The starting design is a 121-residue nanobody modelled against an OmpA-like domain-containing protein from Flavobacterium.

Target sequence: MKNINFYQNTFAITPESNEALNDLLFVMQNNPTLKIEIQGHICCVSSDRRKLSLERAKQVRRFLAAKGIELTRVSVTGFGINHPIYPIPEANEEQAAANRRVEIEILSK

Starting nanobody: QVQLVESGGGLVQAGGSLRLSCAASGFTSRVWRMEWYRQAPGKEREGVARILEDGHGTRYADSVKGRFTISRDNAKNTVYLQMNSLKPEDTAVYYCNVGFSTKSGLQFTYWGQGTQVTVSA

Computed backbone of the complex, before any changes:
Amino acid sequence: MKNINFYQNTFAITPESNEALNDLLFVMQNNPTLKIEIQGHICCVSSDRRKLSLERAKQVRRFLAAKGIELTRVSVTGFGINHPIYPIPEANEEQAAANRRVEIEILSK
Amino acid sequence: QVQLVESGGGLVQAGGSLRLSCAASGFTSRVWRMEWYRQAPGKEREGVARILEDGHGTRYADSVKGRFTISRDNAKNTVYLQMNSLKPEDTAVYYCNVGFSTKSGLQFTYWGQGTQVTVSA
């Protein structure tokens, strides 16, 4: 499954994520009352459960802010490895990439 | 436009059963994940059960394994939670949460408003 994704053990967003980022920006621009929470997640075995996932969420928020989205509309949180799609350690890279993600919770419209 | 409608909650005696439903409408994107959470008074919201689009990713909280069964009807975008052998500890507001994805890979989650389940001793 496609998602906004990151290089392993980093908060560097992959180039494959650019379409999704621009779609998020478009949604935020065309729905000016929309408030969201960006929720970061980590795959694999990692010693830094919350810090990296939070930094991933912050990276997406920084993208939006740089494009003029008000920060009051965007909260961030990091879940570390506590909400995986697939059990950690994952069986393969496809599962790891699915766990290594951000999700966008709609808070209000 | 996007809507989640939970139903099936209510008051039941311990040992009884309830079936919760959550119908998702207004979703034109893939609803790839459907989940049930619950929140008891004074407690944090906790995951109860989850099912993925292909049906392979069922998962349950340890406290409900063997008693609760999650299922989904993809044609109706509806998730069900069959709750058997209910205990007073199962008393909570039960929330439906869906994960859906756009073609570009943007992943959203959306919460229902919840349905009350009360299990009397």
């Amino acid at each position: 499954m496609k998602n906004i994704n990151f290089y392993q053990n980093t908060f560097a967003i992959t180039p494959e994520s650019n379409e999704a980022l621009n779609d998020l920006l478009f949604v935020m621009q065309n729905n000016p009352t929309l408030k969201i929470e960006i929720q970061g997640h980590i795959c694999c075995v990692s010693s830094d459960r919350r810090k990296l996932s939070l930094e991933r969420a912050k990276q997406v928020r920084r993208f939006l802010a740089a494009k003029g989205i008000e920060l009051t509309r965007v909260s961030v949180t990091g879940f570390g490895i506590n909400h995986p799609i697939y059990p950690i350690p994952e069986a393969n890279e496809e599962q790891a990439a699915a766990n290594r993600r951000v999700e966008i919770e709609i808070l209000s419209k | 436009q996007v809507q989640l409608v939970e139903s099936g909650g209510g008051l039941v005696q311990a040992g009884g059963s309830l079936r919760l439903s959550c119908a998702a409408s207004g979703f034109t994107s893939r609803v790839w994940r459907m989940e049930w959470y619950r929140q008891a008074p004074g407690k944090e919201r906790e995951g109860v059960a989850r099912i993925l689009e292909d049906g392979h990713g069922t998962r349950y909280a340890d406290s409900v394994k063997g008693r609760f069964t999650i299922s989904r009807d993809n044609a109706k975008n509806t998730v069900y939670l069959q709750m058997n052998s209910l205990k007073p500890e199962d008393t909570a507001v039960y929330y439906c949460n869906v994960g859906f994805s756009t073609k570009s890979g943007l992943q959203f989650t959306y919460w229902g408003q919840g349905t009350q389940v009360t299990v009397s001793a």

All structures and binding effects described here are computed predictions, not measurements. Residues are numbered sequentially along each chain, without an antibody numbering scheme.

The nanobody lays its CDR3 loop along a target strand, with Gln107 and Thr109 forming backbone hydrogen bonds to the target's Ile104–Ile106 stretch. Binder Phe108 and Tyr110 rest on that strand, while Ser104 and Leu106 meet the target helix around Asp23. Elsewhere, binder Arg33 forms a salt bridge with target Glu103, and binder Arg50 and Arg59 hydrogen-bond to the backbone of the target's Pro84–Ile85 loop. Each mutant is built from, and compared with, the best design so far, called the working design.

Once Arg50Phe/Leu106Arg is made, the binder is predicted to grip the target far more loosely. No reliable pose emerges. Plausibly, arginine suits the hydrophobic spot beside target Leu24 poorly, and phenylalanine cannot replace Arg50's hydrogen bond.

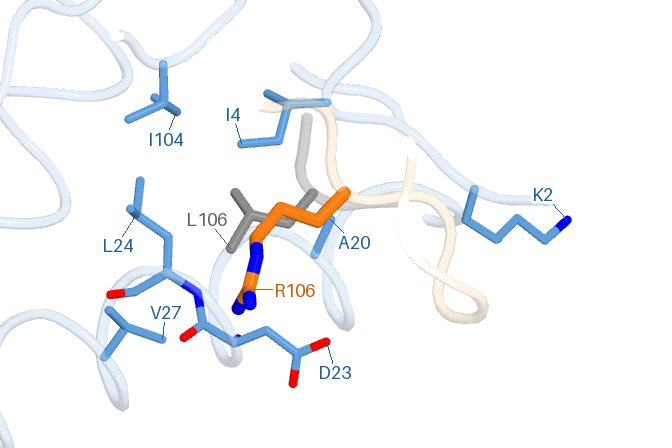
Leu106Arg near target Asp23 and Leu24, with the old side chain gray, the new one orange and target residues blue. Dashes in these pictures mark polar contacts in a single prediction; the text follows the consensus of the predictions, so the two can differ.

The predicted effect of Ser104Ile/Phe108Tyr/Tyr110Leu is a reduction in binding. The new Tyr108 reaches target Leu24, but the other changes remove hydrogen bonds to target Asp23 and Lys109. Those polar losses may outweigh the added packing.

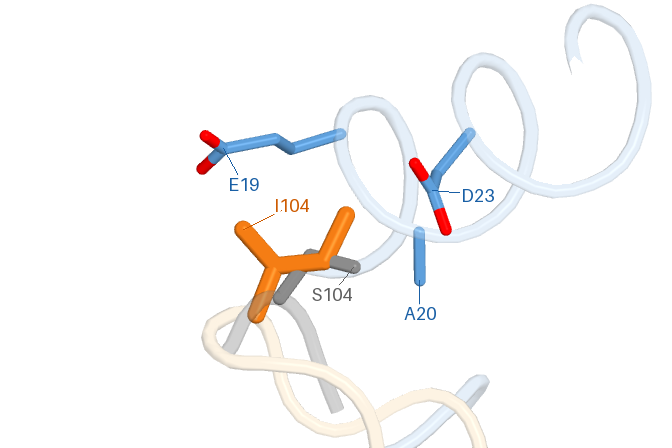
Ser104Ile beside target Glu19, Ala20 and Asp23.

Given Gly105Phe/Leu106Phe, computed binding drops sharply, and the complex has no dependable structure. Binder Gly105 ordinarily grazes target Lys2, Asn3, Ile4 and Ala20, so adjacent aromatic rings may crowd this corner.

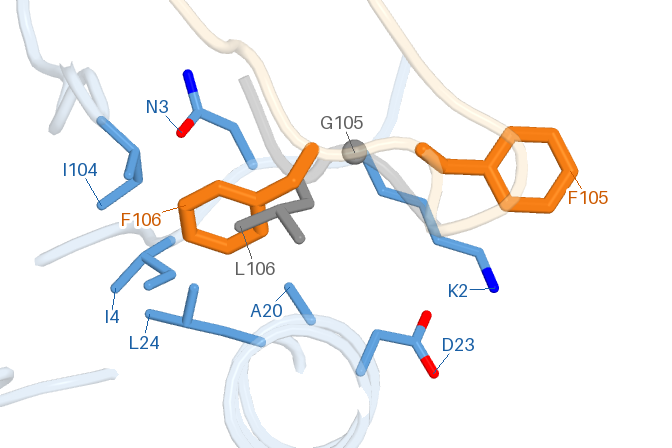
Gly105Phe and Leu106Phe among target Lys2, Ile4, Ala20 and Leu24.

Expected affinity after Leu52Thr/Ser104Arg/Gly105Trp stands far below that of the working design. The binder cannot be placed with confidence. Glycine permits backbone shapes that other residues resist, so its loss is one possible cause.

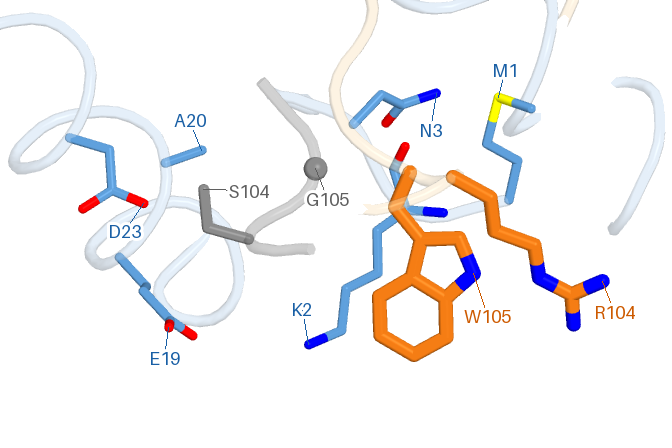
Ser104Arg and Gly105Trp laid onto the earlier design's pose, near target Lys2, Glu19 and Asp23.

Within the binder, Gly105Leu/Phe108Trp/Tyr110Arg greatly decreases predicted affinity. Trp108 extends to target Leu24 and Val27, but Arg110 brings a positive charge close to target Lys109, which loses its hydrogen bonds with binder Tyr110 and Val2. Repulsion and the missing glycine may both contribute.

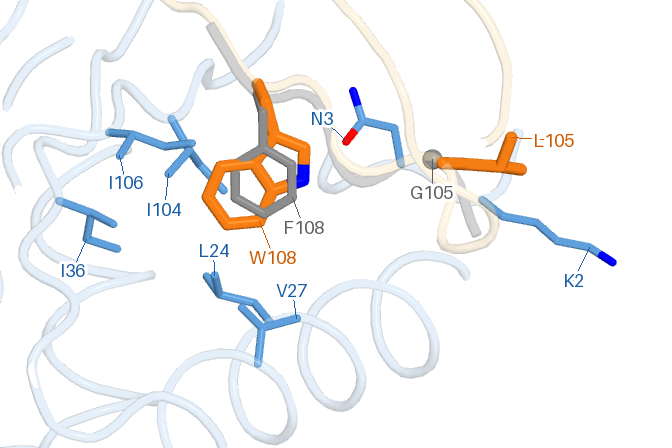
Gly105Leu and Phe108Trp with target Lys2, Leu24, Val27 and Ile106.

With Arg50Lys/Tyr110Asp, the modelled grip is much looser. Asp110 forms a salt bridge with target Lys109, while Lys50 gives up the hydrogen bond to target Ile85. Matching charges is not enough here, perhaps because an exposed salt bridge competes with water.

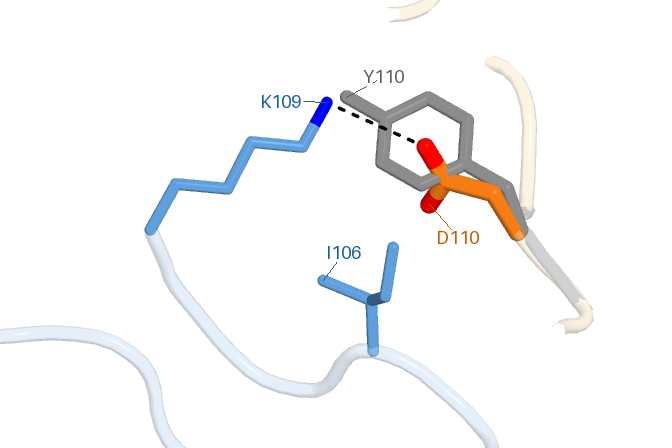
Tyr110Asp beside target Ile106 and Lys109.

The computed effect of Arg50Ile/Gly105Arg/Phe108Val is a large reduction in binding. Ile50 touches target Ile85 without hydrogen-bonding to it, and the smaller Val108 no longer reaches target Ile104. Arg105 lies against target Lys2, itself positively charged. Any of these could be costly.

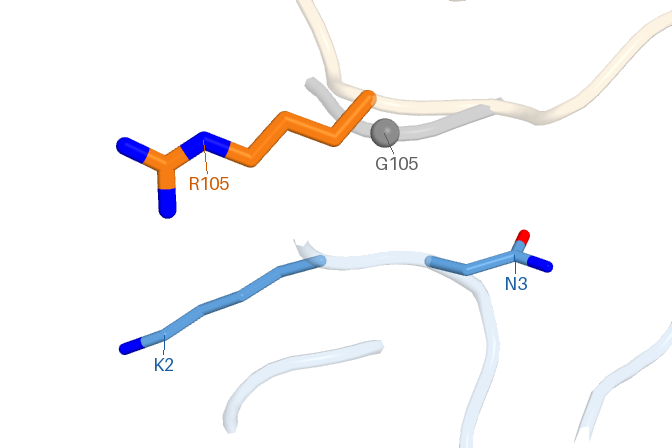
Gly105Arg beside target Lys2 and Asn3.

Given Gln107Trp/Phe108Met, predicted binding rises. Where glutamine's side chain meets only target Asn3, tryptophan also covers Met1, Lys2, Ile85, Arg101 and Glu103. It adds a hydrogen bond to the target's Lys2 backbone and preserves the strand pairing. Met108 keeps phenylalanine's partners, so the broad indole ring is the likelier source of the gain, though it is not tested alone. Both changes enter the working design.

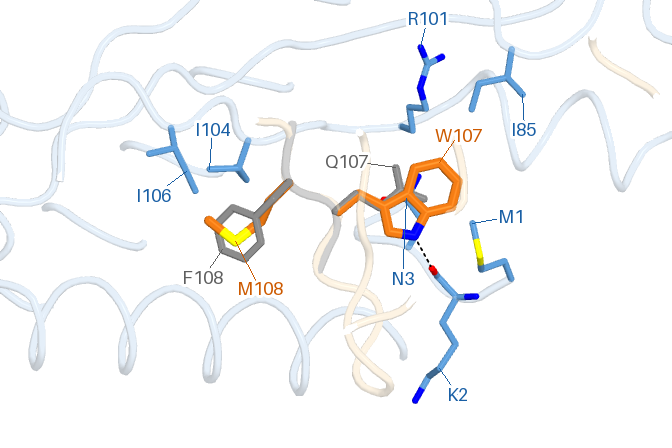
Gln107Trp and Phe108Met with target Met1, Asn3, Arg101 and Ile106.

Modelled affinity after Ser101Thr/Ser104Ile/Tyr110Phe stands far below that of the new working design. Ile104 and Phe110 of the binder retain their packing but lack the hydroxyls that bond to target Asp23 and Lys109. Thr101 makes no lasting contact, and binder Trp107 loses its hold on target Lys2. The missing hydrogen bonds may explain the fall.

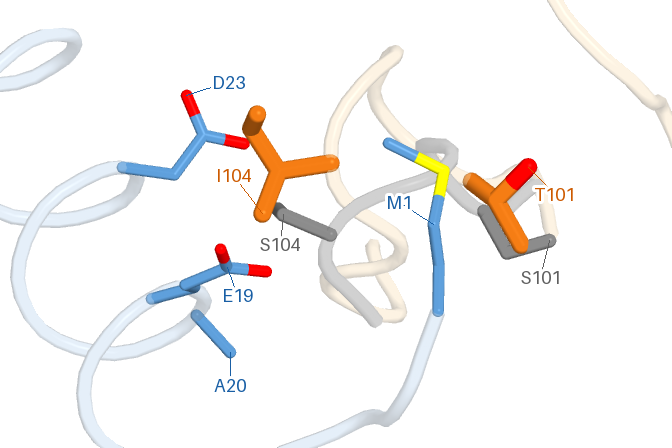
Ser101Thr and Ser104Ile with target Met1, Glu19 and Asp23.

Leu52Tyr/Thr102Leu/Thr109Tyr strongly decreases the binder's expected affinity. Leu102 reaches the target helix and Tyr109 hydrogen-bonds to target Gln39 and Glu105, while Tyr52 finds no stable partner. However, binder Arg50 and Trp107 lose their hydrogen bonds to target Ile85 and Lys2, suggesting that the new contacts come at the expense of established ones.

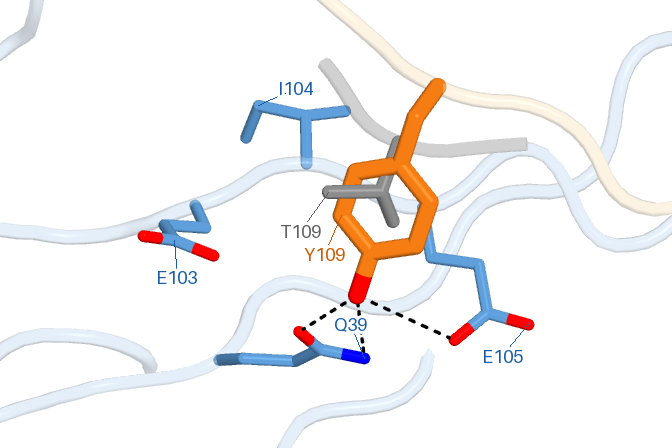
Thr109Tyr beside target Gln39, Glu103 and Glu105.

Once Arg50Gln/Thr109Leu is made, the binder is predicted to hold the target more loosely. Gln50 only skims the target loop that arginine bonds to. Leu109 gains contact with target Glu103 but loses the backbone bond to target Ile106, so the strand pairing may be fraying.

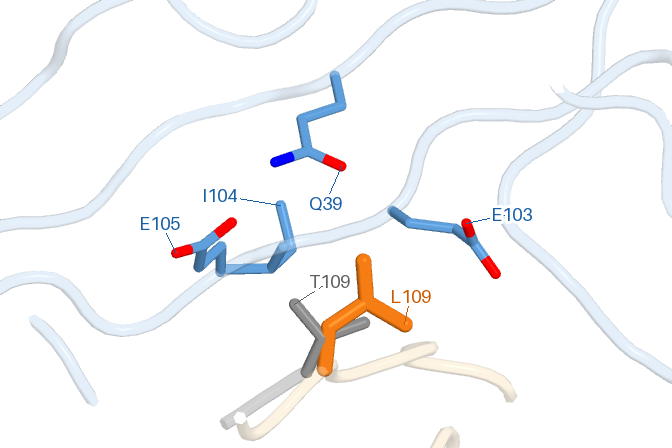
Thr109Leu with target Glu103, Ile104 and Glu105.

The modelled effect of Ser104Lys/Met108Trp on binding is about neutral, and the working design stays. Lys104 trades serine's hydrogen bond to target Asp23 for a backbone bond to target Ala20, while Trp108 adds packing against target Leu24 and Val27. Larger residues seem to fit here without net benefit.

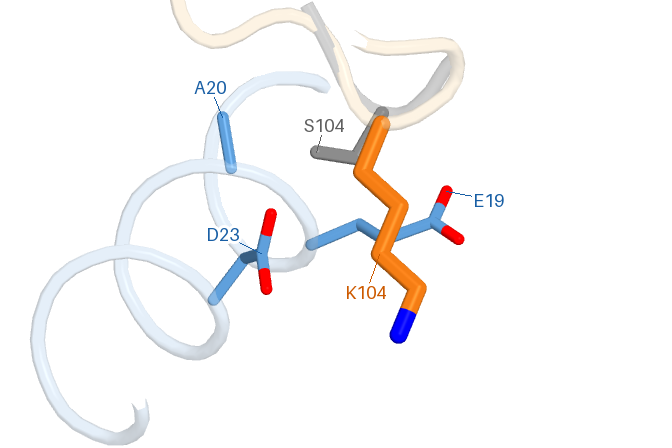
Ser104Lys beside target Glu19, Ala20 and Asp23.

Given Gly99Leu/Thr109Leu, computed binding rises. Leu99 reaches target Glu103, where glycine has no lasting contact. Leu109 leans on target Glu105, this time keeping the backbone bonds to target Ile104 and Ile106. Glutamate has a nonpolar stem beneath its charged tip, which may explain why leucines suit this surface. Both changes are carried forward.

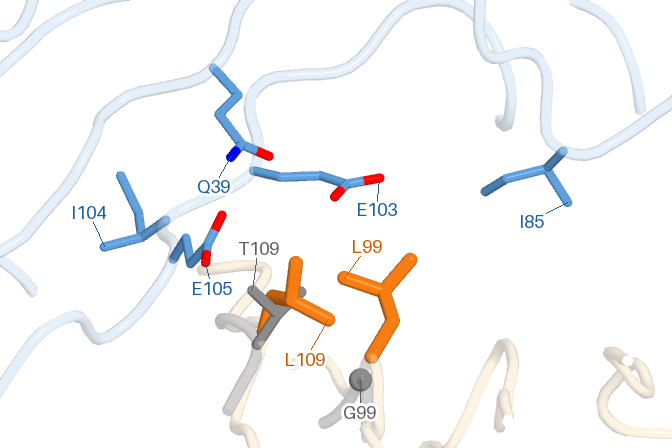
Gly99Leu and Thr109Leu with target Ile85, Glu103 and Glu105.

Predicted affinity after Leu99His/Gly105Ser/Trp107Tyr stands far below that of the working design. With no trustworthy pose, contacts cannot explain the loss. The mutant replaces the leucine on target Glu103, shrinks the ring beside target Met1 and Arg101, and removes the glycine, all at once.

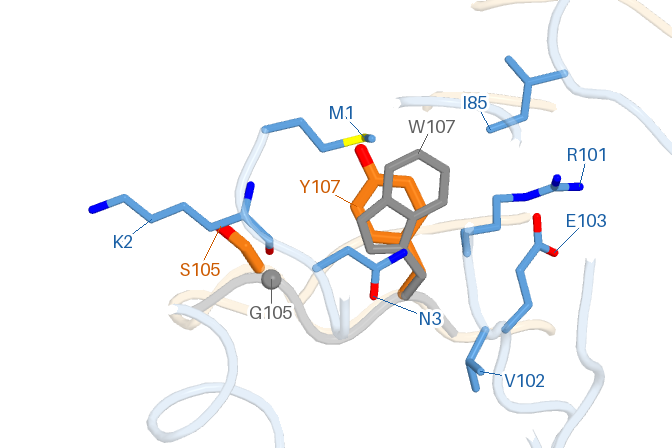
Gly105Ser and Trp107Tyr near target Met1, Asn3 and Arg101.

Arg50Gln/Asp54Glu leaves expected affinity essentially unaltered and is not kept. Gln50 lacks arginine's hydrogen bond to target Ile85, and binder position 54 has no steady partner before or after. Binder Arg33 loses its salt bridge, while His56 gains contact with target Tyr86. Arg50 therefore looks replaceable in this setting.

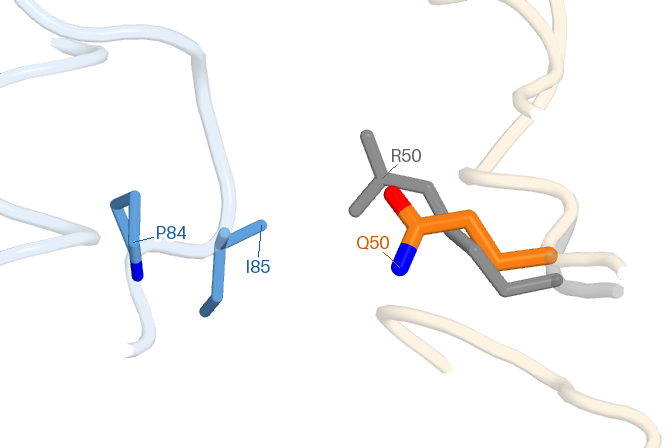
Arg50Gln beside target Pro84 and Ile85.

With Trp107His/Tyr110Lys, the computed grip is far looser. His107 hydrogen-bonds to target Asn3 but abandons tryptophan's packing against target Met1, Ile85, Ala98 and Arg101. Lys110 still touches target Ile106, as tyrosine does. The smaller ring is a likely cause, although the added charge could also matter.

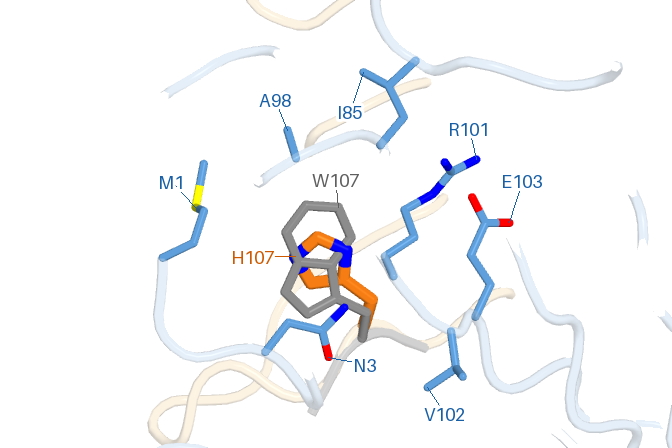
Trp107His among target Met1, Asn3, Ile85 and Arg101.

The predicted effect of Gly105Phe/Leu106Phe/Tyr110Arg is a steep reduction in binding. As with the earlier mutant bearing these phenylalanines, no convincing pose forms. The intervening gains apparently cannot offset bulk beside the target helix, here combined with an added arginine.

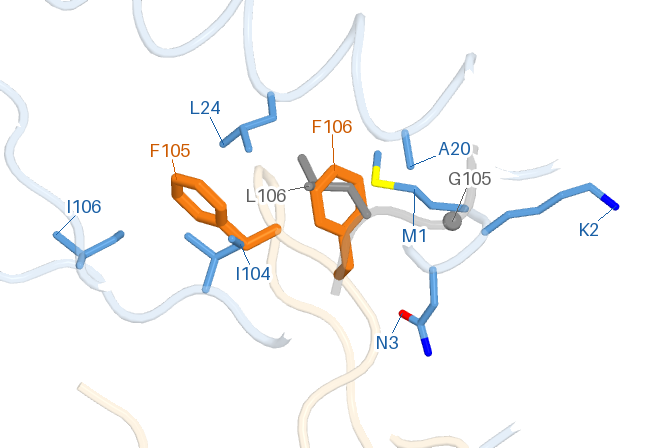
Gly105Phe and Leu106Phe near target Lys2, Ala20 and Leu24.

Given Arg50Gln/Ser101Pro/Met108Phe, modelled binding rises. Gln50 now both rests on target Ile85 and hydrogen-bonds to its backbone, and binder Arg59 gains bonds to the same loop. Pro101 meets target Met1, where serine has no steady contact, and may stiffen CDR3. The restored Phe108 touches target Ile104 as well as Ile106. All three changes are kept; since earlier Gln50 mutants bring no gain, its value probably depends on its companions.

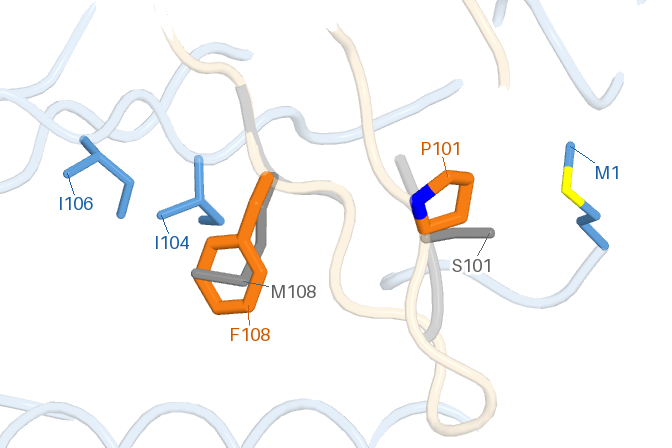
Ser101Pro and Met108Phe with target Met1, Ile104 and Ile106.

Expected affinity after Leu99Val/Leu106Asp stands far below that of the working design, and the binder's placement is uncertain. Leu106 ordinarily nestles against target Ala20, Asp23 and Leu24, so aspartate would put a negative charge beside another, on a partly hydrophobic patch. Valine may also be too short to reach target Glu103.

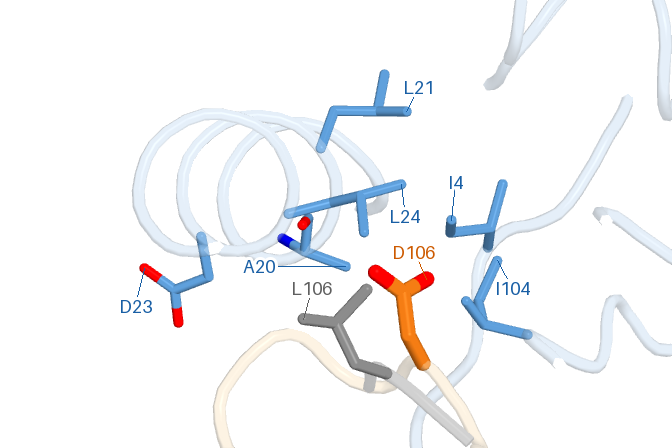
Leu106Asp laid onto the earlier design's pose, near target Ala20, Asp23 and Leu24.

The best design overall carries Arg50Gln/Gly99Leu/Ser101Pro/Gln107Trp/Thr109Leu, with position 108 back at its original phenylalanine. It is predicted to bind far better than the starting nanobody, through a confidently modelled interface.

Final sequence: QVQLVESGGGLVQAGGSLRLSCAASGFTSRVWRMEWYRQAPGKEREGVAQILEDGHGTRYADSVKGRFTISRDNAKNTVYLQMNSLKPEDTAVYYCNVLFPTKSGLWFLYWGQGTQVTVSA

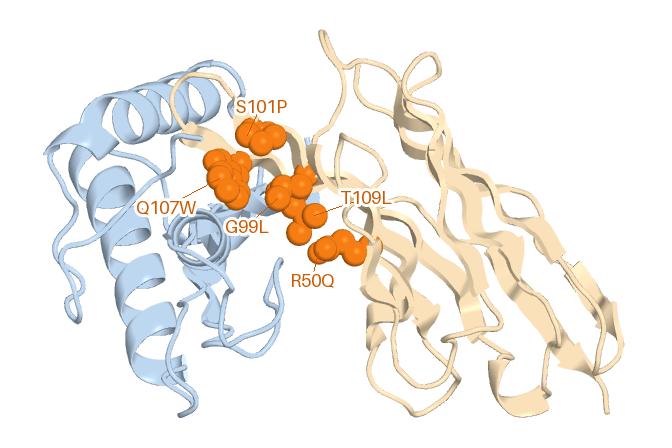
The whole final complex, with the target pale blue, the binder pale orange and side chains that differ from the start as orange spheres.

For this target, the predictions favor a CDR3 whose backbone at positions 107 and 109 pairs with the target's Ile104–Ile106 strand, surrounded by well-fitted hydrophobic side chains. On the binder, that means tryptophan at 107 to span the target's N-terminus and Arg101, leucine at 106 against the helix, and phenylalanine at 108, though that position tolerates other large nonpolar residues. Leucines at 99 and 109 cover the target's glutamates, and proline at 101 meets its Met1. The favored polar contacts run from binder Ser104 to target Asp23, and from binder Gln50 and Arg59 to the backbone of the target loop around Ile85.

The predictions disfavor replacing binder Gly105, putting charge or an aromatic ring at 106, shrinking Trp107, or exchanging Tyr110. Every mutant that does so fares worse, although each carries other changes that may share the blame. Above all, they favor adding packing while keeping the strand pairing intact, since extra contacts alone often bring no predicted gain.